Substitutions in a minibinder against a GerMN domain-containing protein

The starting design is a helical minibinder of 64 residues that rests its second and third helices on a strand and neighbouring loops of a GerMN domain-containing protein from Micromonosporaceae. All structures and binding outcomes here are computed predictions, not measurements.

Target sequence: MPVEDTAREVEQTGNNAPTAAPTPAVAASGPITETLYLLNDGHLVAVERKAPTPPDAQQLLADLLAGPIPAEQEAGLTSALTGTTAINSATDAAGSATVELSTALEGTGRSDDVLAFGQLVCTLSSRPDINQVVFTRQGQRVGVPRGNGALTEDPLTCADYANLVTQ

Starting binder sequence: SFDFVIILIKIYIEIAKRLGDKNLYKRLKNILEFFEWAMKRGDEEFMERLERRFYRVIYRFLNQ

Backbone model:
């Protein structure tokens, strides 16, 4: 595809991201809007992708761990979660998402930790039927920082990170 | 009855659009997308969770 011009394929429905045409493999399609929270200049930014089916909690986690797609990278979006081994799994049931953290907690960059947890909570609760997110380690509830850095074991919503979210 | 829920969601989408409430609009559009998908599959439990979420969203909107 050496002569492919980018503009045509970025006119994909329902997506307001920059129009640079990525490879077709990164431009998902379908009737479902998947929302991820990525980072721009130290703030949480909602981005939309299309999906053929509602992504479950594990798929949302996998998409965050994979990081921004090329169009999102060109828009200046980053992720505090790319390449992390700190997250084992995410599951959802009965309107609650549970994130199981790894037992190996490597050194913390405190501001990056808050942003990483904001990405997880806001992304998982972007599903309309997920009302709260909780964190566990070895099956036990653990404290994680809210947007103000204060630790809590209580269930979290994206409102707990509102101070970091841009429009 | 689920058909009635879809009608209500669409009505509130129009209300959100006319009020310029972009956050409510996006939230309701997403609920509708998931609801229509669940309906095509006959996933009644998923539709019931989405219905409860929709009513909670509207209740908060009407009481703000």

On binder helix 2, N30 and E33 hydrogen-bond to the backbone of target T33, and E33 also bonds to its side chain. Binder N30 and I31 touch target P128, F34 lies among target I32, P54, R127 and P128, and W37 covers target I32, T53 and P54. From helix 3, F46 meets target P54 and D129, R49 forms a salt bridge with D129, and L50 and R53 contact P128. Each variant is made from the best binder so far, called the reference, and compared with it.

Variant 1. K26R leaves predicted binding essentially unchanged. On helix 2, lysine and arginine both carry a positive charge and only graze target E48, so the exchange alters little. The starting design remains the reference.

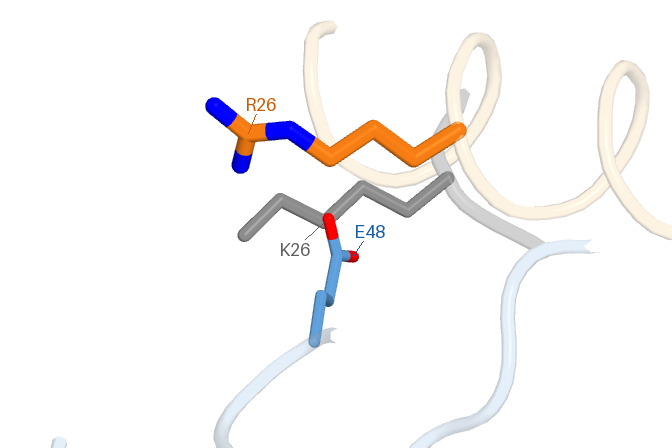
K26R beside target E48, with the old side chain in gray, the new one in orange and the target in blue. Dashes in these pictures mark polar contacts in a single prediction; the text follows the consensus of the predictions, so the two can differ.

Variant 2. With K26Y and W37A, predicted affinity falls sharply, and the binder has no reliable placement. Alanine cannot cover target I32, T53 and P54 as the broad tryptophan ring does. That loss is the likelier cause, though the tyrosine may contribute.

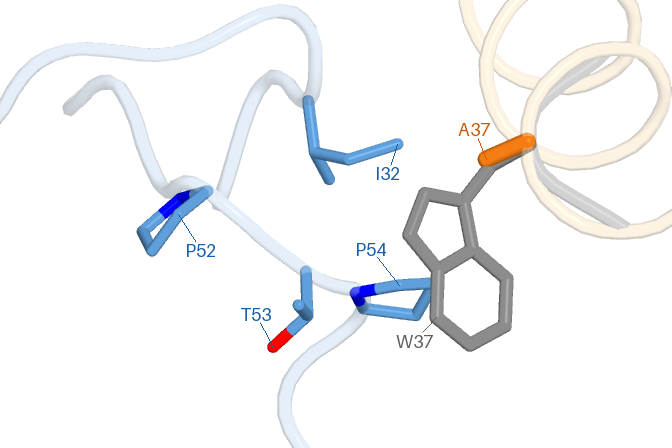
W37A, laid onto the earlier design's pose, with target I32, P52, T53 and P54.

Variant 3. E33L comes out behind in the prediction, with an uncertain binding position. Leucine cannot make the hydrogen bonds that glutamate forms with the backbone and hydroxyl of target T33, which suggests that these bonds help hold helix 2 against the strand.

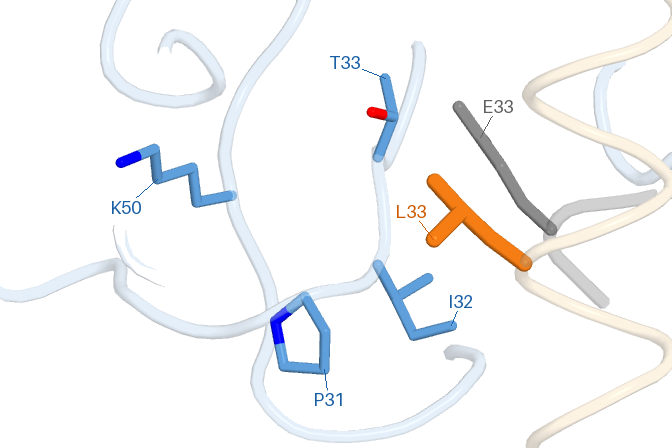
E33L with target P31, I32, T33 and K50.

Variant 4. F34M greatly improves predicted binding and becomes the reference. Methionine touches the same target residues as phenylalanine: I32, P54, R127 and P128. Nearby, binder E33 gains contact with target I32 as W37 loses it, and binder F46 reaches target R127. The flexible side chain may let the helices settle better, but the contacts do not explain so large a gain.

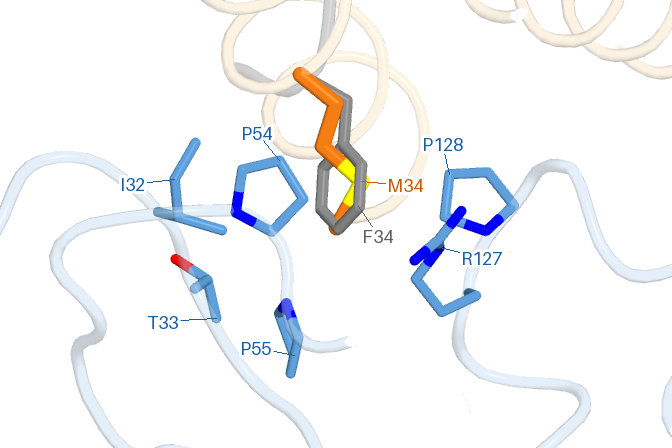
F34M among target I32, P54, R127 and P128.

Variant 5. Predicted affinity rises with I11Y and N30I, and both are carried forward. Position 11, on helix 1, has no lasting target contact before or after. Position 30 trades its hydrogen bond to the target T33 backbone for nonpolar packing against T33 and P128, while binder K26 gains packing and a salt bridge with target E48. Isoleucine is the more plausible source of the gain, but its effect is not isolated.

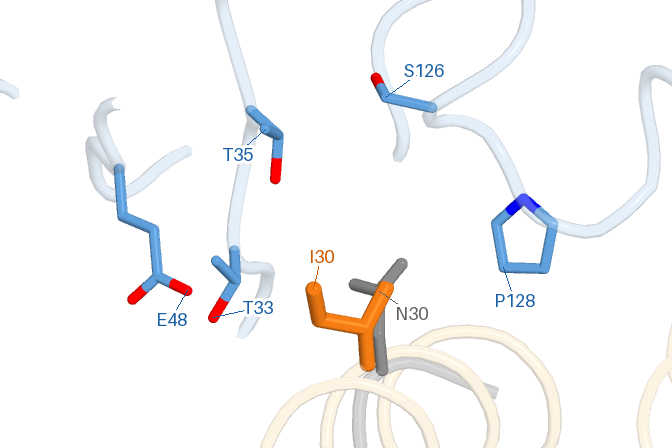
N30I with target T33, T35, E48, S126 and P128.

Variant 6. M34Y with L62K comes out about level in the prediction, so the reference stays. Tyrosine keeps methionine's contacts, adds target R127 and hydrogen-bonds to the target T33 backbone. Binder F46 loses R127, possibly offsetting those additions. Position 62, on helix 3, stays out of the interface.

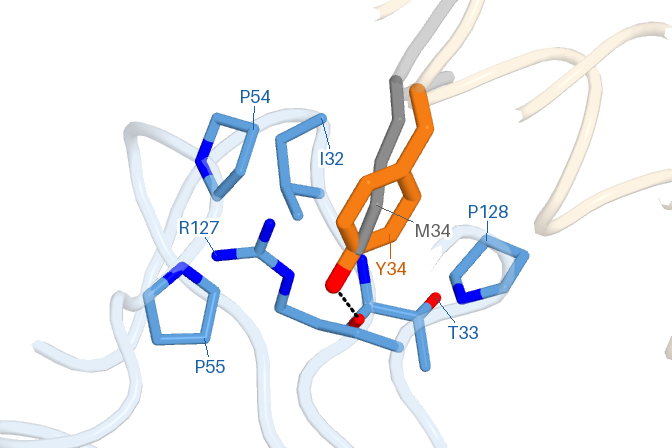
M34Y among target I32, T33, P54, R127 and P128.

Variant 7. F46M and Y55K together reduce predicted binding. The F46 ring spans target P54, R127 and D129, whereas methionine keeps only D129. Binder M34 also loses target I32 and W37 loses T53, although binder R49 gains contacts with target G95 and the D129 backbone. Position 55 has no persistent contact, so the missing ring is the main suspect.

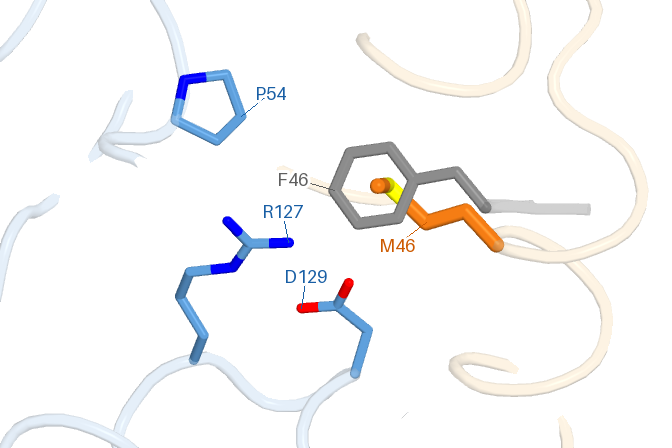
F46M with target P54, R127 and D129.

Variant 8. K26R, now on the current reference, makes no appreciable difference to predicted affinity. Lysine's packing and salt bridge with target E48 give way to a glancing contact, while binder M34 picks up target R127. The salt bridge appears dispensable.

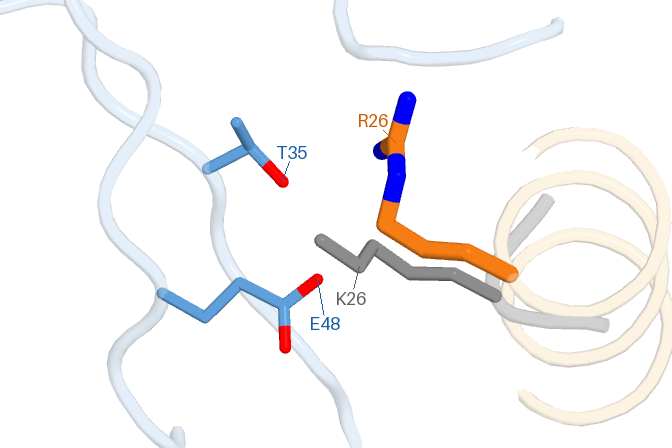
K26R near target T35 and E48.

Variant 9. Combining K26R and M34Y leaves predicted binding about where it is. Here arginine keeps the salt bridge to target E48, without the packing. Tyrosine again adds target R127 and the bond to the T33 backbone, while binder F46 and R49 lose their packing against target R127 and D129, respectively.

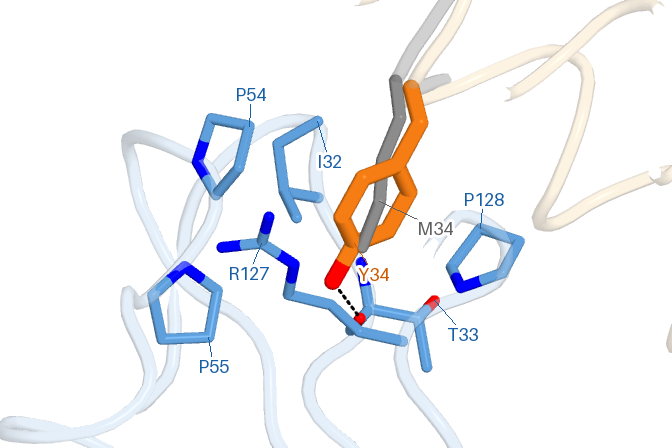
M34Y with target I32, T33, P54, R127 and P128.

Variant 10. M34Y alone is roughly even with the reference in the prediction. It shows the same gains at position 34 and the same losses on helix 3 as variant 9, so the extra hydrogen bond brings no net benefit. Since tyrosine fits here, the earlier gain from F34M is hard to attribute simply to removing a bulky ring.

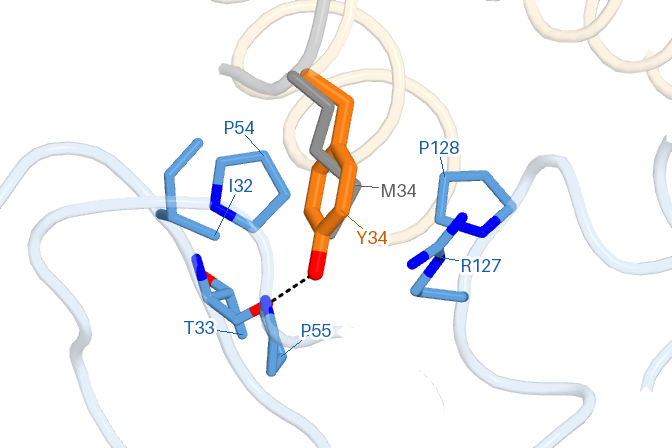
M34Y beside target T33, P54, R127 and P128.

Variant 11. With F46M alone, predicted affinity falls. Methionine again retains target D129 but loses P54 and R127, and binder M34 loses target I32. This substitution is therefore enough for a setback like that of variant 7. A flat aromatic face probably spans the proline and arginine better than a narrow chain can.

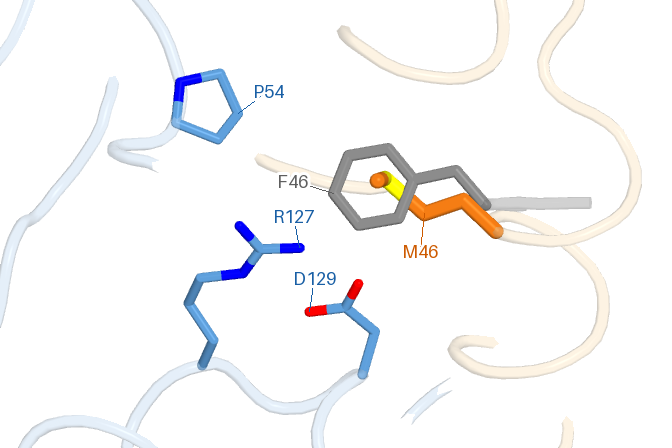
F46M beside target P54, R127 and D129.

Variant 12. F2Y has little effect on predicted binding. Neither ring makes sustained target contact from helix 1, so the added hydroxyl has no evident target partner. Binder K26 loses its packing against target E48 at no apparent cost.

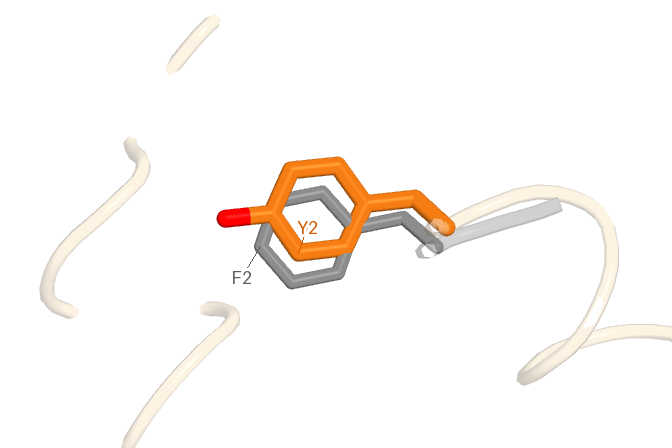
F2Y, with no target residue near enough to be drawn.

Variant 13. K26D with I30F comes out far behind in the prediction, and no dependable complex emerges. Aspartate would put a negative charge near target E48, and phenylalanine may be too large for isoleucine's space against target T33 and P128. Either or both could be responsible.

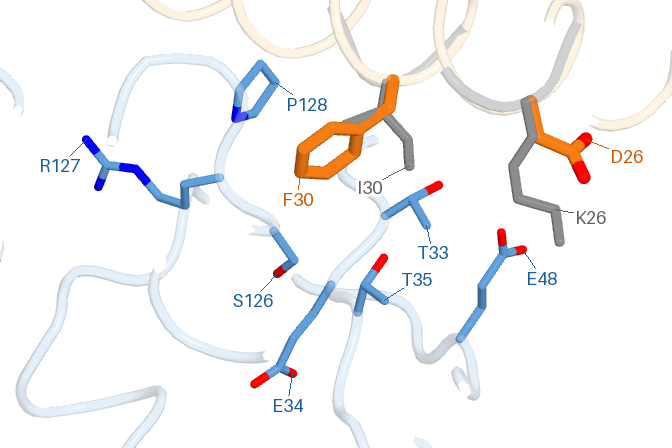
I30F and K26D, laid onto the earlier design's pose, with target T33, T35, E48 and P128.

Variant 14. Predicted affinity holds about steady with F4A and K26R. Position 4, on helix 1, has no regular target contact as either residue, and arginine preserves the charge pairing with target E48. Neither substitution is kept.

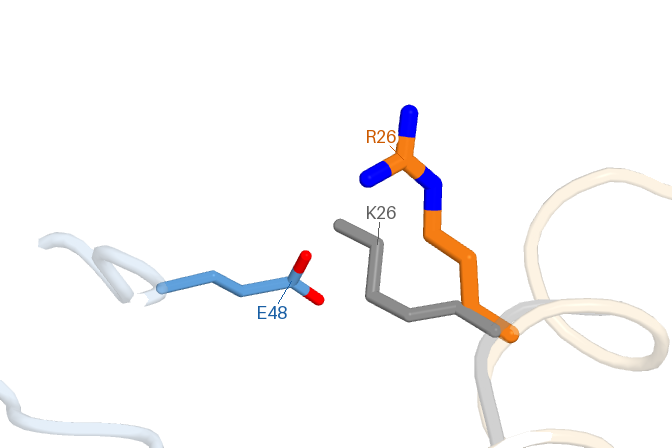
K26R with target E48.

Variant 15. I31H and E33H strongly reduce predicted binding and leave the binder's placement unresolved. In the reference, I31 rests against target P128, while E33 lies along target P31 and I32 and hydrogen-bonds to T33. Histidine is probably a poor replacement for both a nonpolar branched chain and a carboxylate, though their shares cannot be separated.

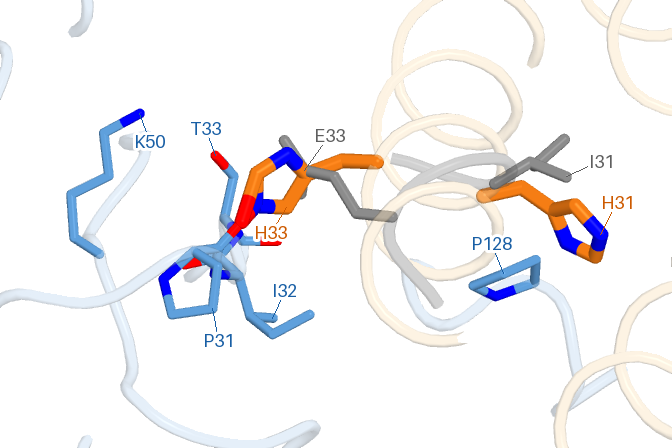
E33H and I31H with target P31, I32, T33, K50 and P128.

Variant 16. K26L with M34H ends up close to the reference in the prediction and is not adopted. Leucine touches target E48 without a salt bridge. Histidine keeps target P54 and P128 but loses I32, and binder F46 loses target R127. Both substituted positions seem to tolerate a range of chemistry.

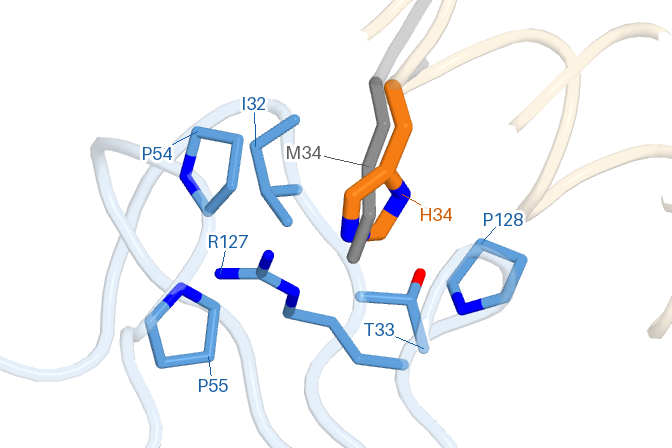
M34H among target I32, P54, R127 and P128.

The best design overall is variant 5, which carries I11Y, N30I and F34M. It comes out far ahead of the starting design in the prediction, and its interface is modelled with confidence.

Final binder sequence: SFDFVIILIKYYIEIAKRLGDKNLYKRLKIILEMFEWAMKRGDEEFMERLERRFYRVIYRFLNQ

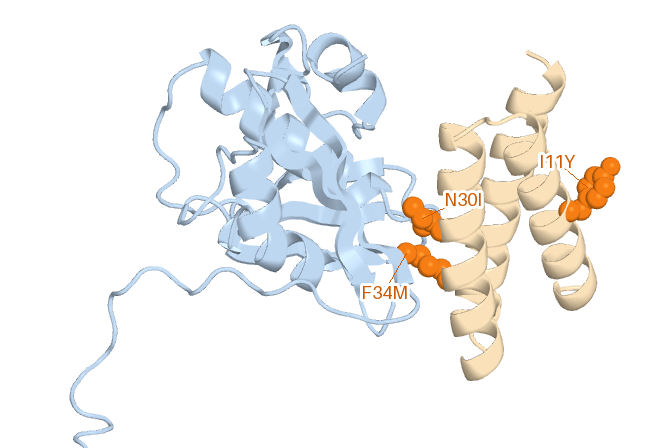
The final complex, with the target in pale blue, the binder in pale orange and the side chains changed by I11Y, N30I and F34M as orange spheres.

Against this target, the predictions favor nonpolar packing around P54 and P128, bordered by hydrogen bonds to T33. On binder helix 2, that means isoleucine at 30 and 31, glutamate at 33, methionine at 34 and tryptophan at 37, although the evidence for 30, 31 and 37 comes only from paired substitutions. Methionine is much preferred to phenylalanine at 34 in the starting design, and later tyrosine, or histidine alongside K26L, does about as well as methionine. On helix 3, they favor phenylalanine at 46. Binder R49, L50, R53 and R56 engage the target loop from P128 to N131, but remain untested.

Position 26 accepts lysine, arginine or leucine, and the changes tried at 2, 4 and 62, outside the interface, offer no evident gain. The predictions argue against leucine at 33 and methionine at 46, and most strongly against the pairs K26Y with W37A, K26D with I30F, and I31H with E33H, each of which alters the size or polarity of side chains on the binding face of helix 2.